# Reshaping a minibinder for a DUF3293 protein

The target is a DUF3293 domain-containing protein from Gammaproteobacteria, possibly just one domain of it, and the binder is a 74-residue miniprotein. Every structure here is computed and every binding outcome is inferred from those structures, with nothing measured.

Target sequence: MMELWQHYKNSIFLCHQRLATHLSFAIVSAQNPAGVNLPAVYNRLLDKQLQAQLQQTGLAYRSVIGSAPDRSFEERSWMVLCDKIQAIALGRLFTQNAIFWVDKNELYLVPVLMQQPEEYLGGFANRLVLLPA

Starting design: MSPAYFKPSKDNSEEYERFLRALLEEMKKTPDYEGDLRELLEFLEANPMPDEERFERLMKEFRAILAELEAESQ

A model of the two together, with the target as the first chain:
Amino acid sequence: MMELWQHYKNSIFLCHQRLATHLSFAIVSAQNPAGVNLPAVYNRLLDKQLQAQLQQTGLAYRSVIGSAPDRSFEERSWMVLCDKIQAIALGRLFTQNAIFWVDKNELYLVPVLMQQPEEYLGGFANRLVLLPA
Amino acid sequence: MSPAYFKPSKDNSEEYERFLRALLEEMKKTPDYEGDLRELLEFLEANPMPDEERFERLMKEFRAILAELEAESQ
């Protein structure tokens, strides 16, 4: 679905702390699987399940909000220190159309359920919005 | 609960109903049970189960619960 892919390409990320630019990590959400807008209570349970999965596997993670540039759409996501294969597997487990991959500040949109080529989106730092403490 | 999203089908109707009932029980523990149930009903109306008979019985039950909650807050 080209409309959804275009929306994902424009994502920004809201968080309270900067990350070191040498890190490689995924940004994965459990919310609104396959682009289906779910009730908040359902999304909260899915989000808790993803967090529990990360805790059980021992992966380091941090909360982030994936957002449209105007903040008209926001969904809780997780920055996860894992390899790219693990990142895609997490996205598939939670029925996500795509996930984000960051390789030393280079941001990529990676298809999971969608049939799109992987796309370079530029520097991750350009999409990071720091929230007040 | 399963970490996977339920995509409703005729093959998973019984399991999906069990999931929705478990979700309802978790909603009872939240600060805004009435609001959460209203939102769930709106979602189900827009995304009905393929098993029409089961869906109608489930919706009737959930709507009755919402009506009781609404009456209590009057």

The binder sits against the target with two helices and its N-terminal loop. On its first helix, Phe19, Leu23 and Met27 cover a helical patch of target residues Val41, Tyr42 and Leu45. On its second, Asp36 pairs with target Arg44, while Glu39 and Phe43 meet the target's Leu38–Ala40 stretch. In the loop, Pro3 rests on target Leu93 and Phe94, Tyr5 lies against target Pro33, Leu38 and Thr95, and the Phe6 backbone hydrogen-bonds to target Tyr42.

Each mutant is made from the working design, the best so far, and compared with it. Edits always refer to the binder.

## 1. E39L

What E39L does, basically, is reduce predicted binding. Binder Glu39 lies against target Pro39 and hydrogen-bonds to the backbone of target Ala40. Leucine keeps some bulk but has no side-chain oxygen to accept that bond, which may be why the mutant cannot be placed reliably. Glu39 stays.

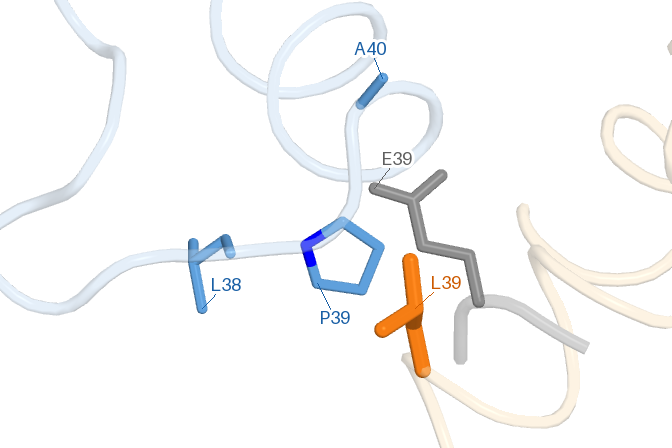
E39L beside target Leu38, Pro39 and Ala40, with the old side chain gray, the new one orange and target residues blue. Throughout, dashed lines are the polar contacts of just the one model drawn; the discussion ignores those that don't recur across predictions.

## 2. Y5I

Y5I: no real change in predicted binding. In the binder's loop, isoleucine keeps tyrosine's contact with target Pro33 but trades target Leu38 and Thr95 for Tyr42 and Leu46. Binder Phe6 loses its backbone hydrogen bond, while binder Phe19 reaches target Leu46 and binder Glu26 pairs with target Lys48. These changes may cancel, and the edit is set aside.

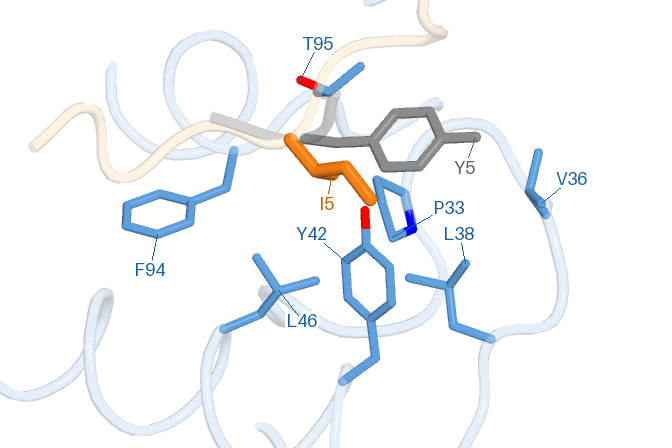
Y5I among target residues including Pro33, Leu38, Tyr42, Leu46 and Thr95.

## 3. F19D+F43L

Versus the working design, F19D+F43L is predicted to bind worse. Both of the binder's main helices lose an aromatic ring, one lying on target Tyr42 and the other on target Leu38 and Pro39, and no dependable pose emerges. Aspartate is a poor chemical match for a hydrophobic patch, but the pair cannot tell us which edit is responsible. Both are dropped.

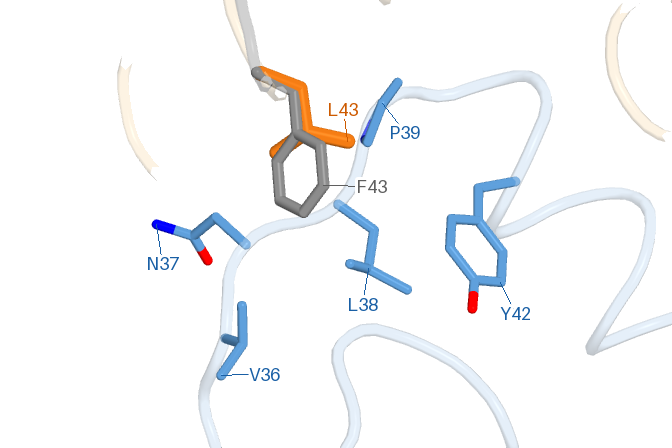
F43L, overlaid on the earlier design's pose, near target Leu38, Pro39 and Tyr42.

## 4. P3V

What P3V does, basically, is boost predicted binding. Valine touches the same hydrophobic target residues as proline, Leu93 and Phe94, and binder Met1 now reaches target Gln49. Removing proline's ring frees the backbone and may let the loop settle more comfortably. P3V joins the working design.

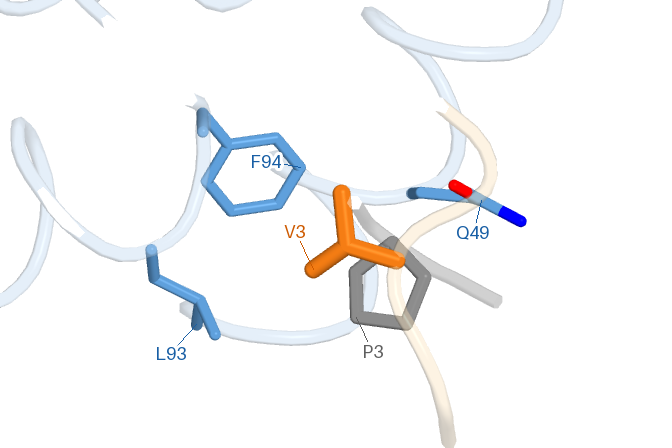
P3V next to target Gln49, Leu93 and Phe94.

## 5. L23V+F43W

L23V+F43W: a much worse binder in the prediction. The first edit shortens a side chain lying on target Val41 and Tyr42, and the second enlarges the ring over target Leu38 and Pro39. The resulting complex is too uncertain to read, so we cannot separate lost packing from possible crowding. The pair is discarded.

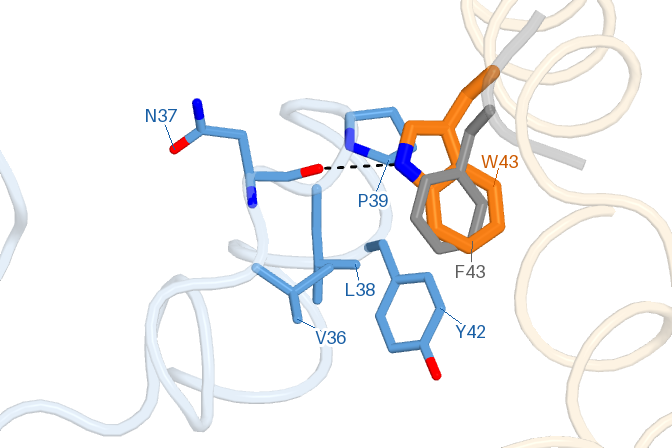
F43W beside target residues including Leu38, Pro39 and Tyr42.

## 6. S9I

Versus the working design, S9I is expected to bind far worse. Binder Ser9 makes no consistent contact with the target, yet the mutant has no trustworthy pose. The contacts do not explain this, though a bulky, branched residue might disturb the shape of the binder's loop. Serine stays.

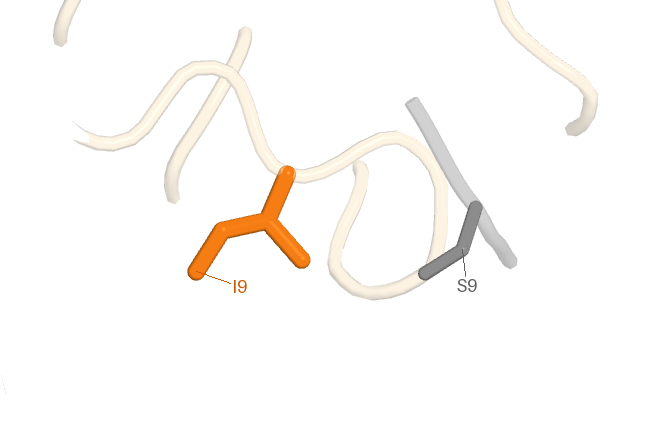
S9I overlaid on the earlier design's pose, with no target residue near enough to draw.

## 7. D36E

What D36E does, basically, is strengthen modelled binding. Both acids form a salt bridge from the binder's second helix to target Arg44, but glutamate's extra carbon may allow a more relaxed geometry. A further salt bridge appears between binder Glu26 and target Lys48. D36E is carried forward.

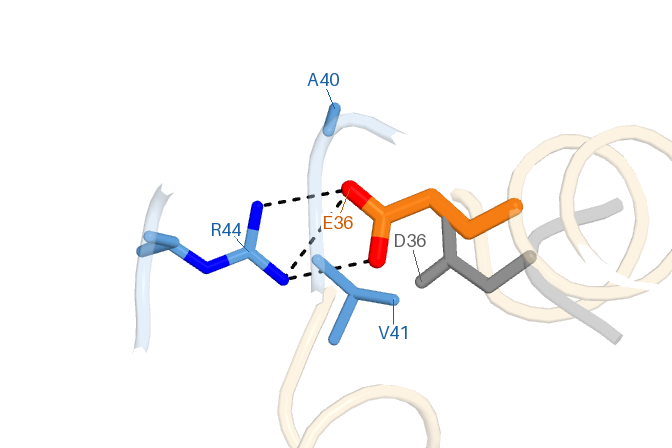
D36E with target Ala40, Val41 and Arg44.

## 8. F19A

F19A: a far weaker predicted binder. In the working design, binder Phe19 covers target Tyr42 and Leu45. Alanine leaves only a methyl group to do that job, and the mutant finds no convincing placement. The ring probably serves as a hydrophobic anchor, and it is retained.

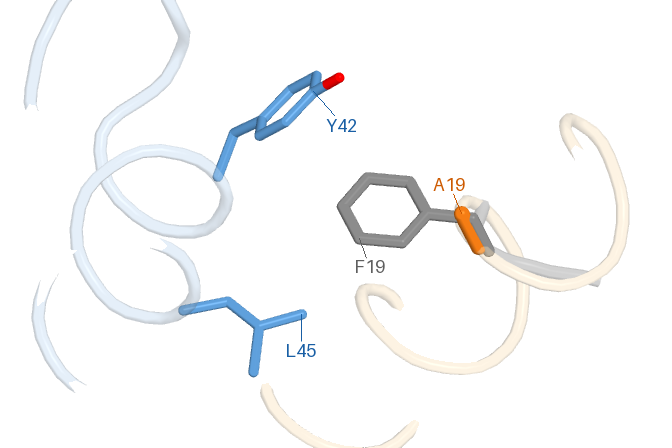
F19A, overlaid on the earlier design's pose, facing target Tyr42 and Leu45.

## 9. E26F

Versus the working design, E26F binds much worse in the model. Glu26, on the binder's first helix, forms the salt bridge to target Lys48. Phenylalanine removes the charge and puts a large nonpolar ring in its place. Either change could underlie the uncertain pose that results. Glu26 stays.

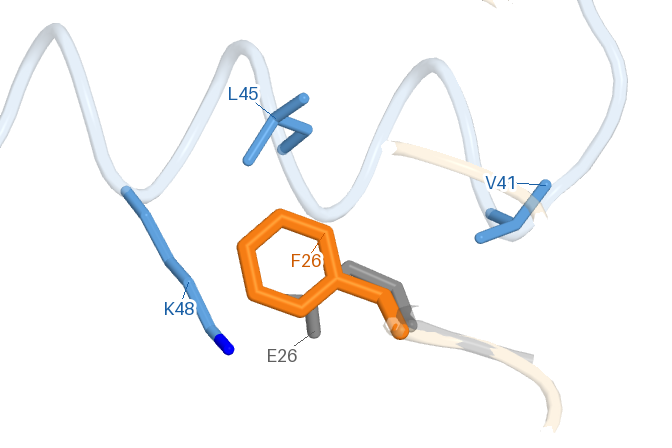
E26F, overlaid on the earlier design's pose, near target Val41, Leu45 and Lys48.

## 10. L40Y

What L40Y does, basically, is leave predicted binding as it was. Binder Leu40 only grazes target Pro39, whereas tyrosine rests firmly against it. However, binder Leu23 loses target Leu45, and the salt bridge from binder Glu26 to target Lys48 disappears. The local gain seems to be paid for elsewhere, so leucine remains.

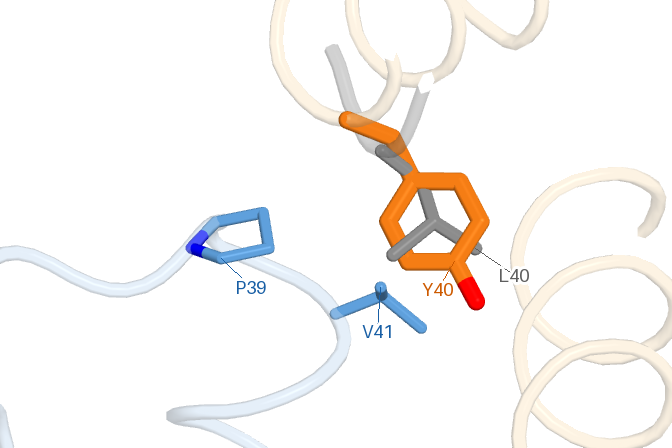
L40Y beside target Pro39 and Val41.

## 11. V3A

V3A: essentially the same computed binding. Alanine gives up valine's contacts with target Leu93 and Phe94, and binder Ala4 loses backbone hydrogen bonds to target Tyr42 and Gln49. These contacts appear dispensable, which suggests that the earlier gain at this position owes more to removing proline than to valine's packing. Val3 is kept.

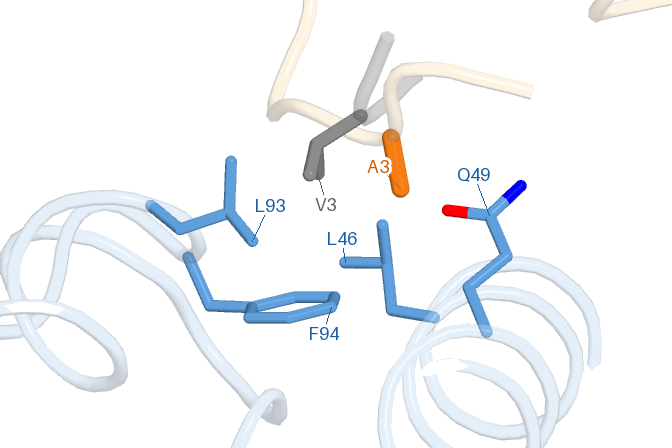
V3A near target Leu46, Gln49, Leu93 and Phe94.

## 12. E39K

Versus the working design, E39K is predicted to bind less well. Lysine just brushes target Pro39 and, unlike glutamate, cannot accept a hydrogen bond from the backbone of target Ala40. Leucine and lysine both lack an acceptor, so that bond is a plausible reason to keep binder Glu39.

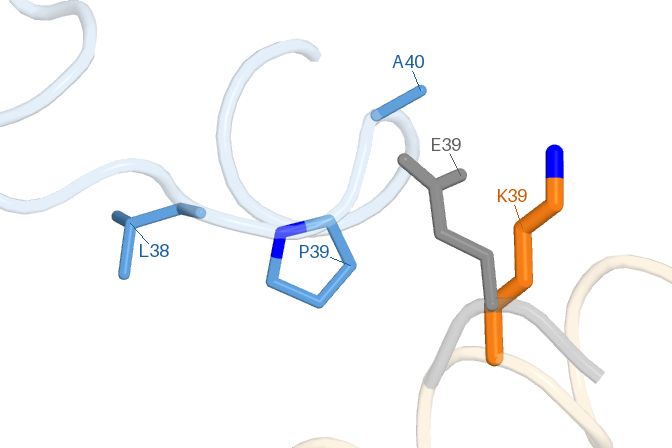
E39K with target Leu38, Pro39 and Ala40.

## 13. M27A+F43W

What M27A+F43W does, basically, is improve predicted binding. Binder Met27 lies against target Val41, while alanine only skims Val41 and Arg44. Tryptophan keeps phenylalanine's contacts with target Leu38 and Pro39 and extends to Tyr42. Binder Leu40 now meets target Val41, and the loop rearranges: binder Val3 lets go, and binder Ala4 gains target Phe94 but loses its bond to target Tyr42.

F43W fares very differently here than alongside L23V, so context appears to matter. Trimming one side chain may help accommodate the other, but neither can take sole credit. Both enter the working design.

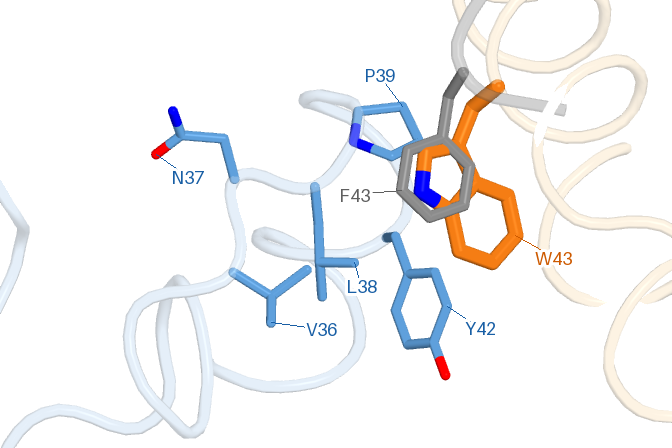
F43W among target residues including Leu38, Pro39 and Tyr42.

## 14. L40F

L40F: a worse binder, as modelled. Phenylalanine touches target Val41 just as leucine does, so its bulk buys no new partner. Binder Glu26 loses contact with target Leu45, although an unfavorable approach between binder Lys29 and target Lys48 also disappears. These mixed changes give no clear cause, and the edit is dropped.

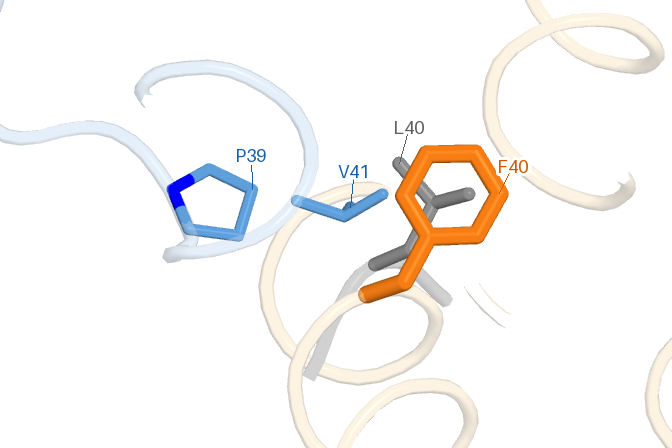
L40F next to target Pro39 and Val41.

## 15. Y5S

Versus the working design, Y5S is expected to bind about equally well. Binder Tyr5 now lies against target Pro33, Leu38, Tyr42 and Thr95, whereas serine makes only glancing contacts in that area. Despite its many neighbors, the ring seems to contribute little overall. The working design is unchanged.

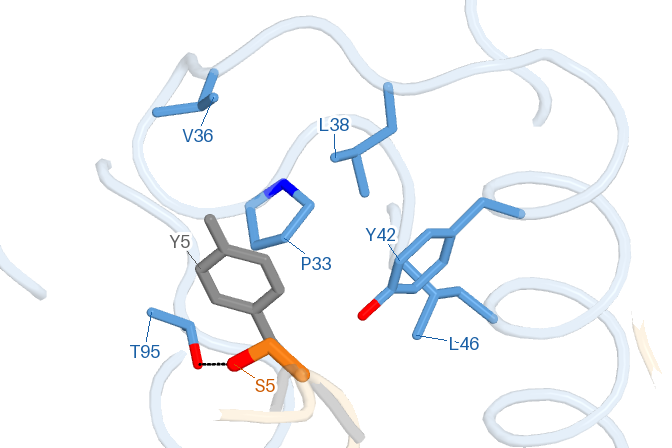
Y5S near target residues including Pro33, Tyr42, Leu46 and Thr95.

## 16. L40I

What L40I does, basically, is weaken predicted binding. Isoleucine keeps the contact with target Val41, and binder Glu26 gains one there too, so the contacts do not account for the decline. Branching close to the backbone may suit the binder's helix less well. Leu40 stays.

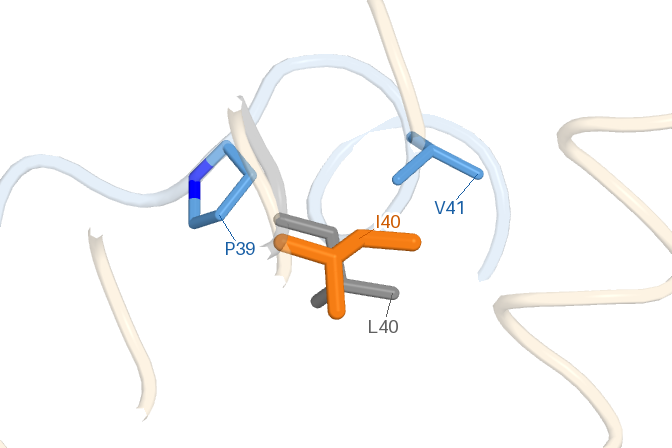
L40I alongside target Pro39 and Val41.

## 17. Y5D

Y5D: a better predicted binder. Aspartate abandons tyrosine's packing and merely brushes target Thr95. Binder Phe6 loses its backbone bond to target Tyr42 and binder Glu26 loses target Leu45, but binder Lys29 no longer sits close to the like-charged target Lys48. Relief of that repulsion might help, though it also occurs with L40F, so the cause remains uncertain. Y5D is carried forward.

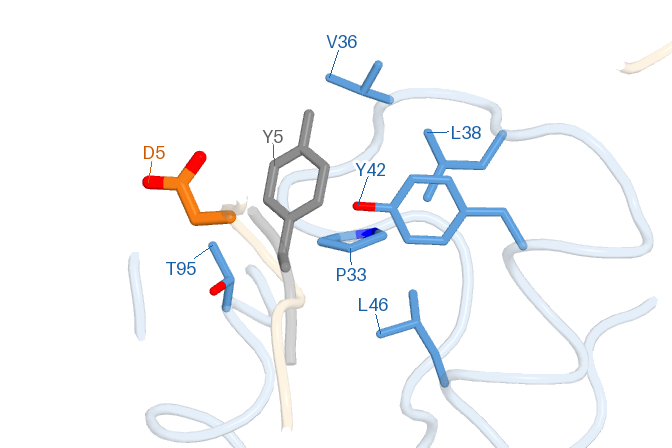
Y5D with target residues including Pro33, Leu38, Tyr42 and Thr95.

## 18. L23V+F55H

Versus the working design, L23V+F55H has weaker computed binding. Valine still touches target Val41, Tyr42 and Leu45, and position 55, on the binder's third helix, has no lasting target contact either way. The pose shifts, however. Binder Phe19 gains target Leu46 and binder Glu26 pairs with target Arg44, while binder Glu39 loses its hydrogen bond and binder Leu40 leaves target Val41. Both mutants containing L23V decline, but neither isolates it. The pair is dropped.

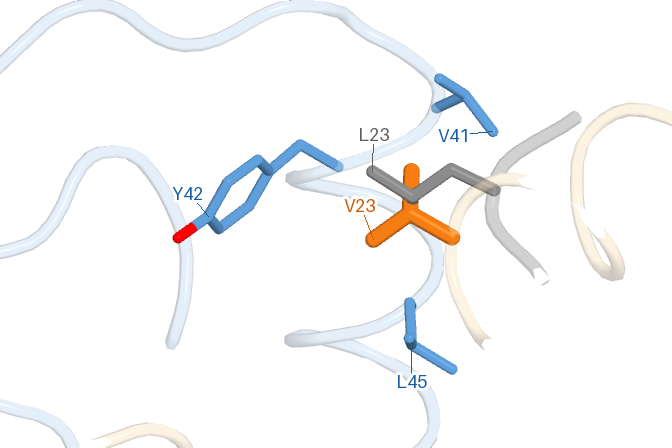
L23V facing target Val41, Tyr42 and Leu45.

## 19. F19Y

What F19Y does, basically, is lower predicted binding. Tyrosine still covers target Tyr42 and Leu45, but the binder shifts. Its Phe6 reaches target Gln49, its Glu26 regains target Leu45, and its Lys29 again approaches target Lys48. The added hydroxyl may fit this hydrophobic spot poorly, nudging the binder toward that repulsion. Phe19 stays.

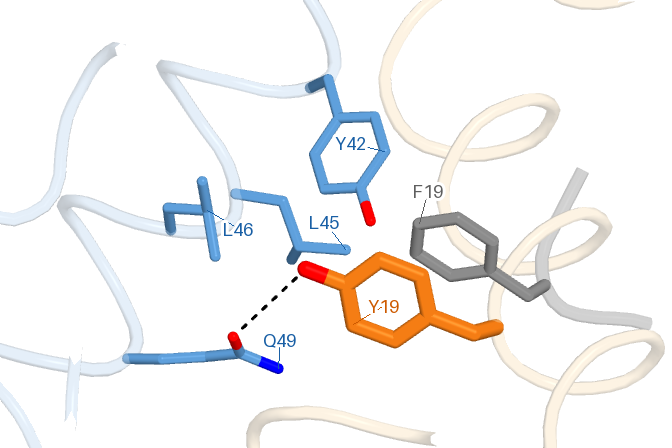
F19Y with target Tyr42, Leu45, Leu46 and Gln49.

## The finished design

The best design is the one from mutant 17, carrying P3V+Y5D+M27A+D36E+F43W. It is predicted to bind far better than the start, and its interface is modelled with confidence.

Final sequence: MSVADFKPSKDNSEEYERFLRALLEEAKKTPDYEGELRELLEWLEANPMPDEERFERLMKEFRAILAELEAESQ

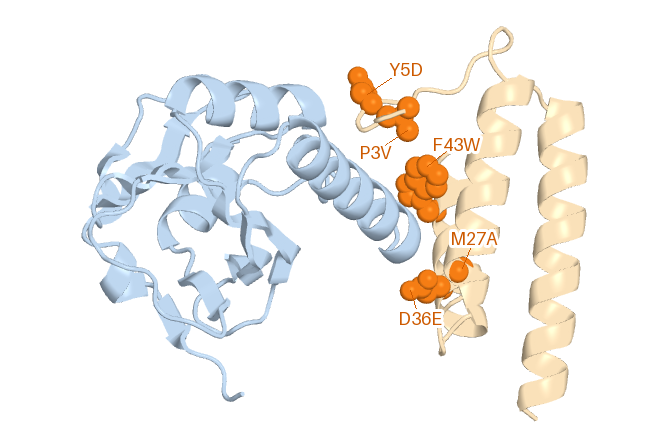
The final complex, with the target pale blue, the binder pale orange and side chains that differ from the start as orange spheres.

## What this target wants

The predictions favor a hydrophobic center over target Leu38, Pro39, Val41, Tyr42 and Leu45. On the binder, that means phenylalanine at 19, leucine at 23 and 40, and tryptophan at 43 together with alanine at 27. Around this center they favor three binder glutamates: Glu26 for target Lys48, Glu36 for target Arg44 and Glu39 for the backbone of target Ala40.

The binder's N-terminal loop appears to need little packing. Its Ala4 rests on target Pro33 and Phe94, valine or alanine serves at position 3, and aspartate is the best residue tried at 5.

The predictions argue against shrinking binder Phe19 or adding a hydroxyl to it, removing the acids at 26 or 39, and putting phenylalanine or isoleucine at 40. They also disfavor isoleucine at 9, a reminder that a residue need not touch the target to matter.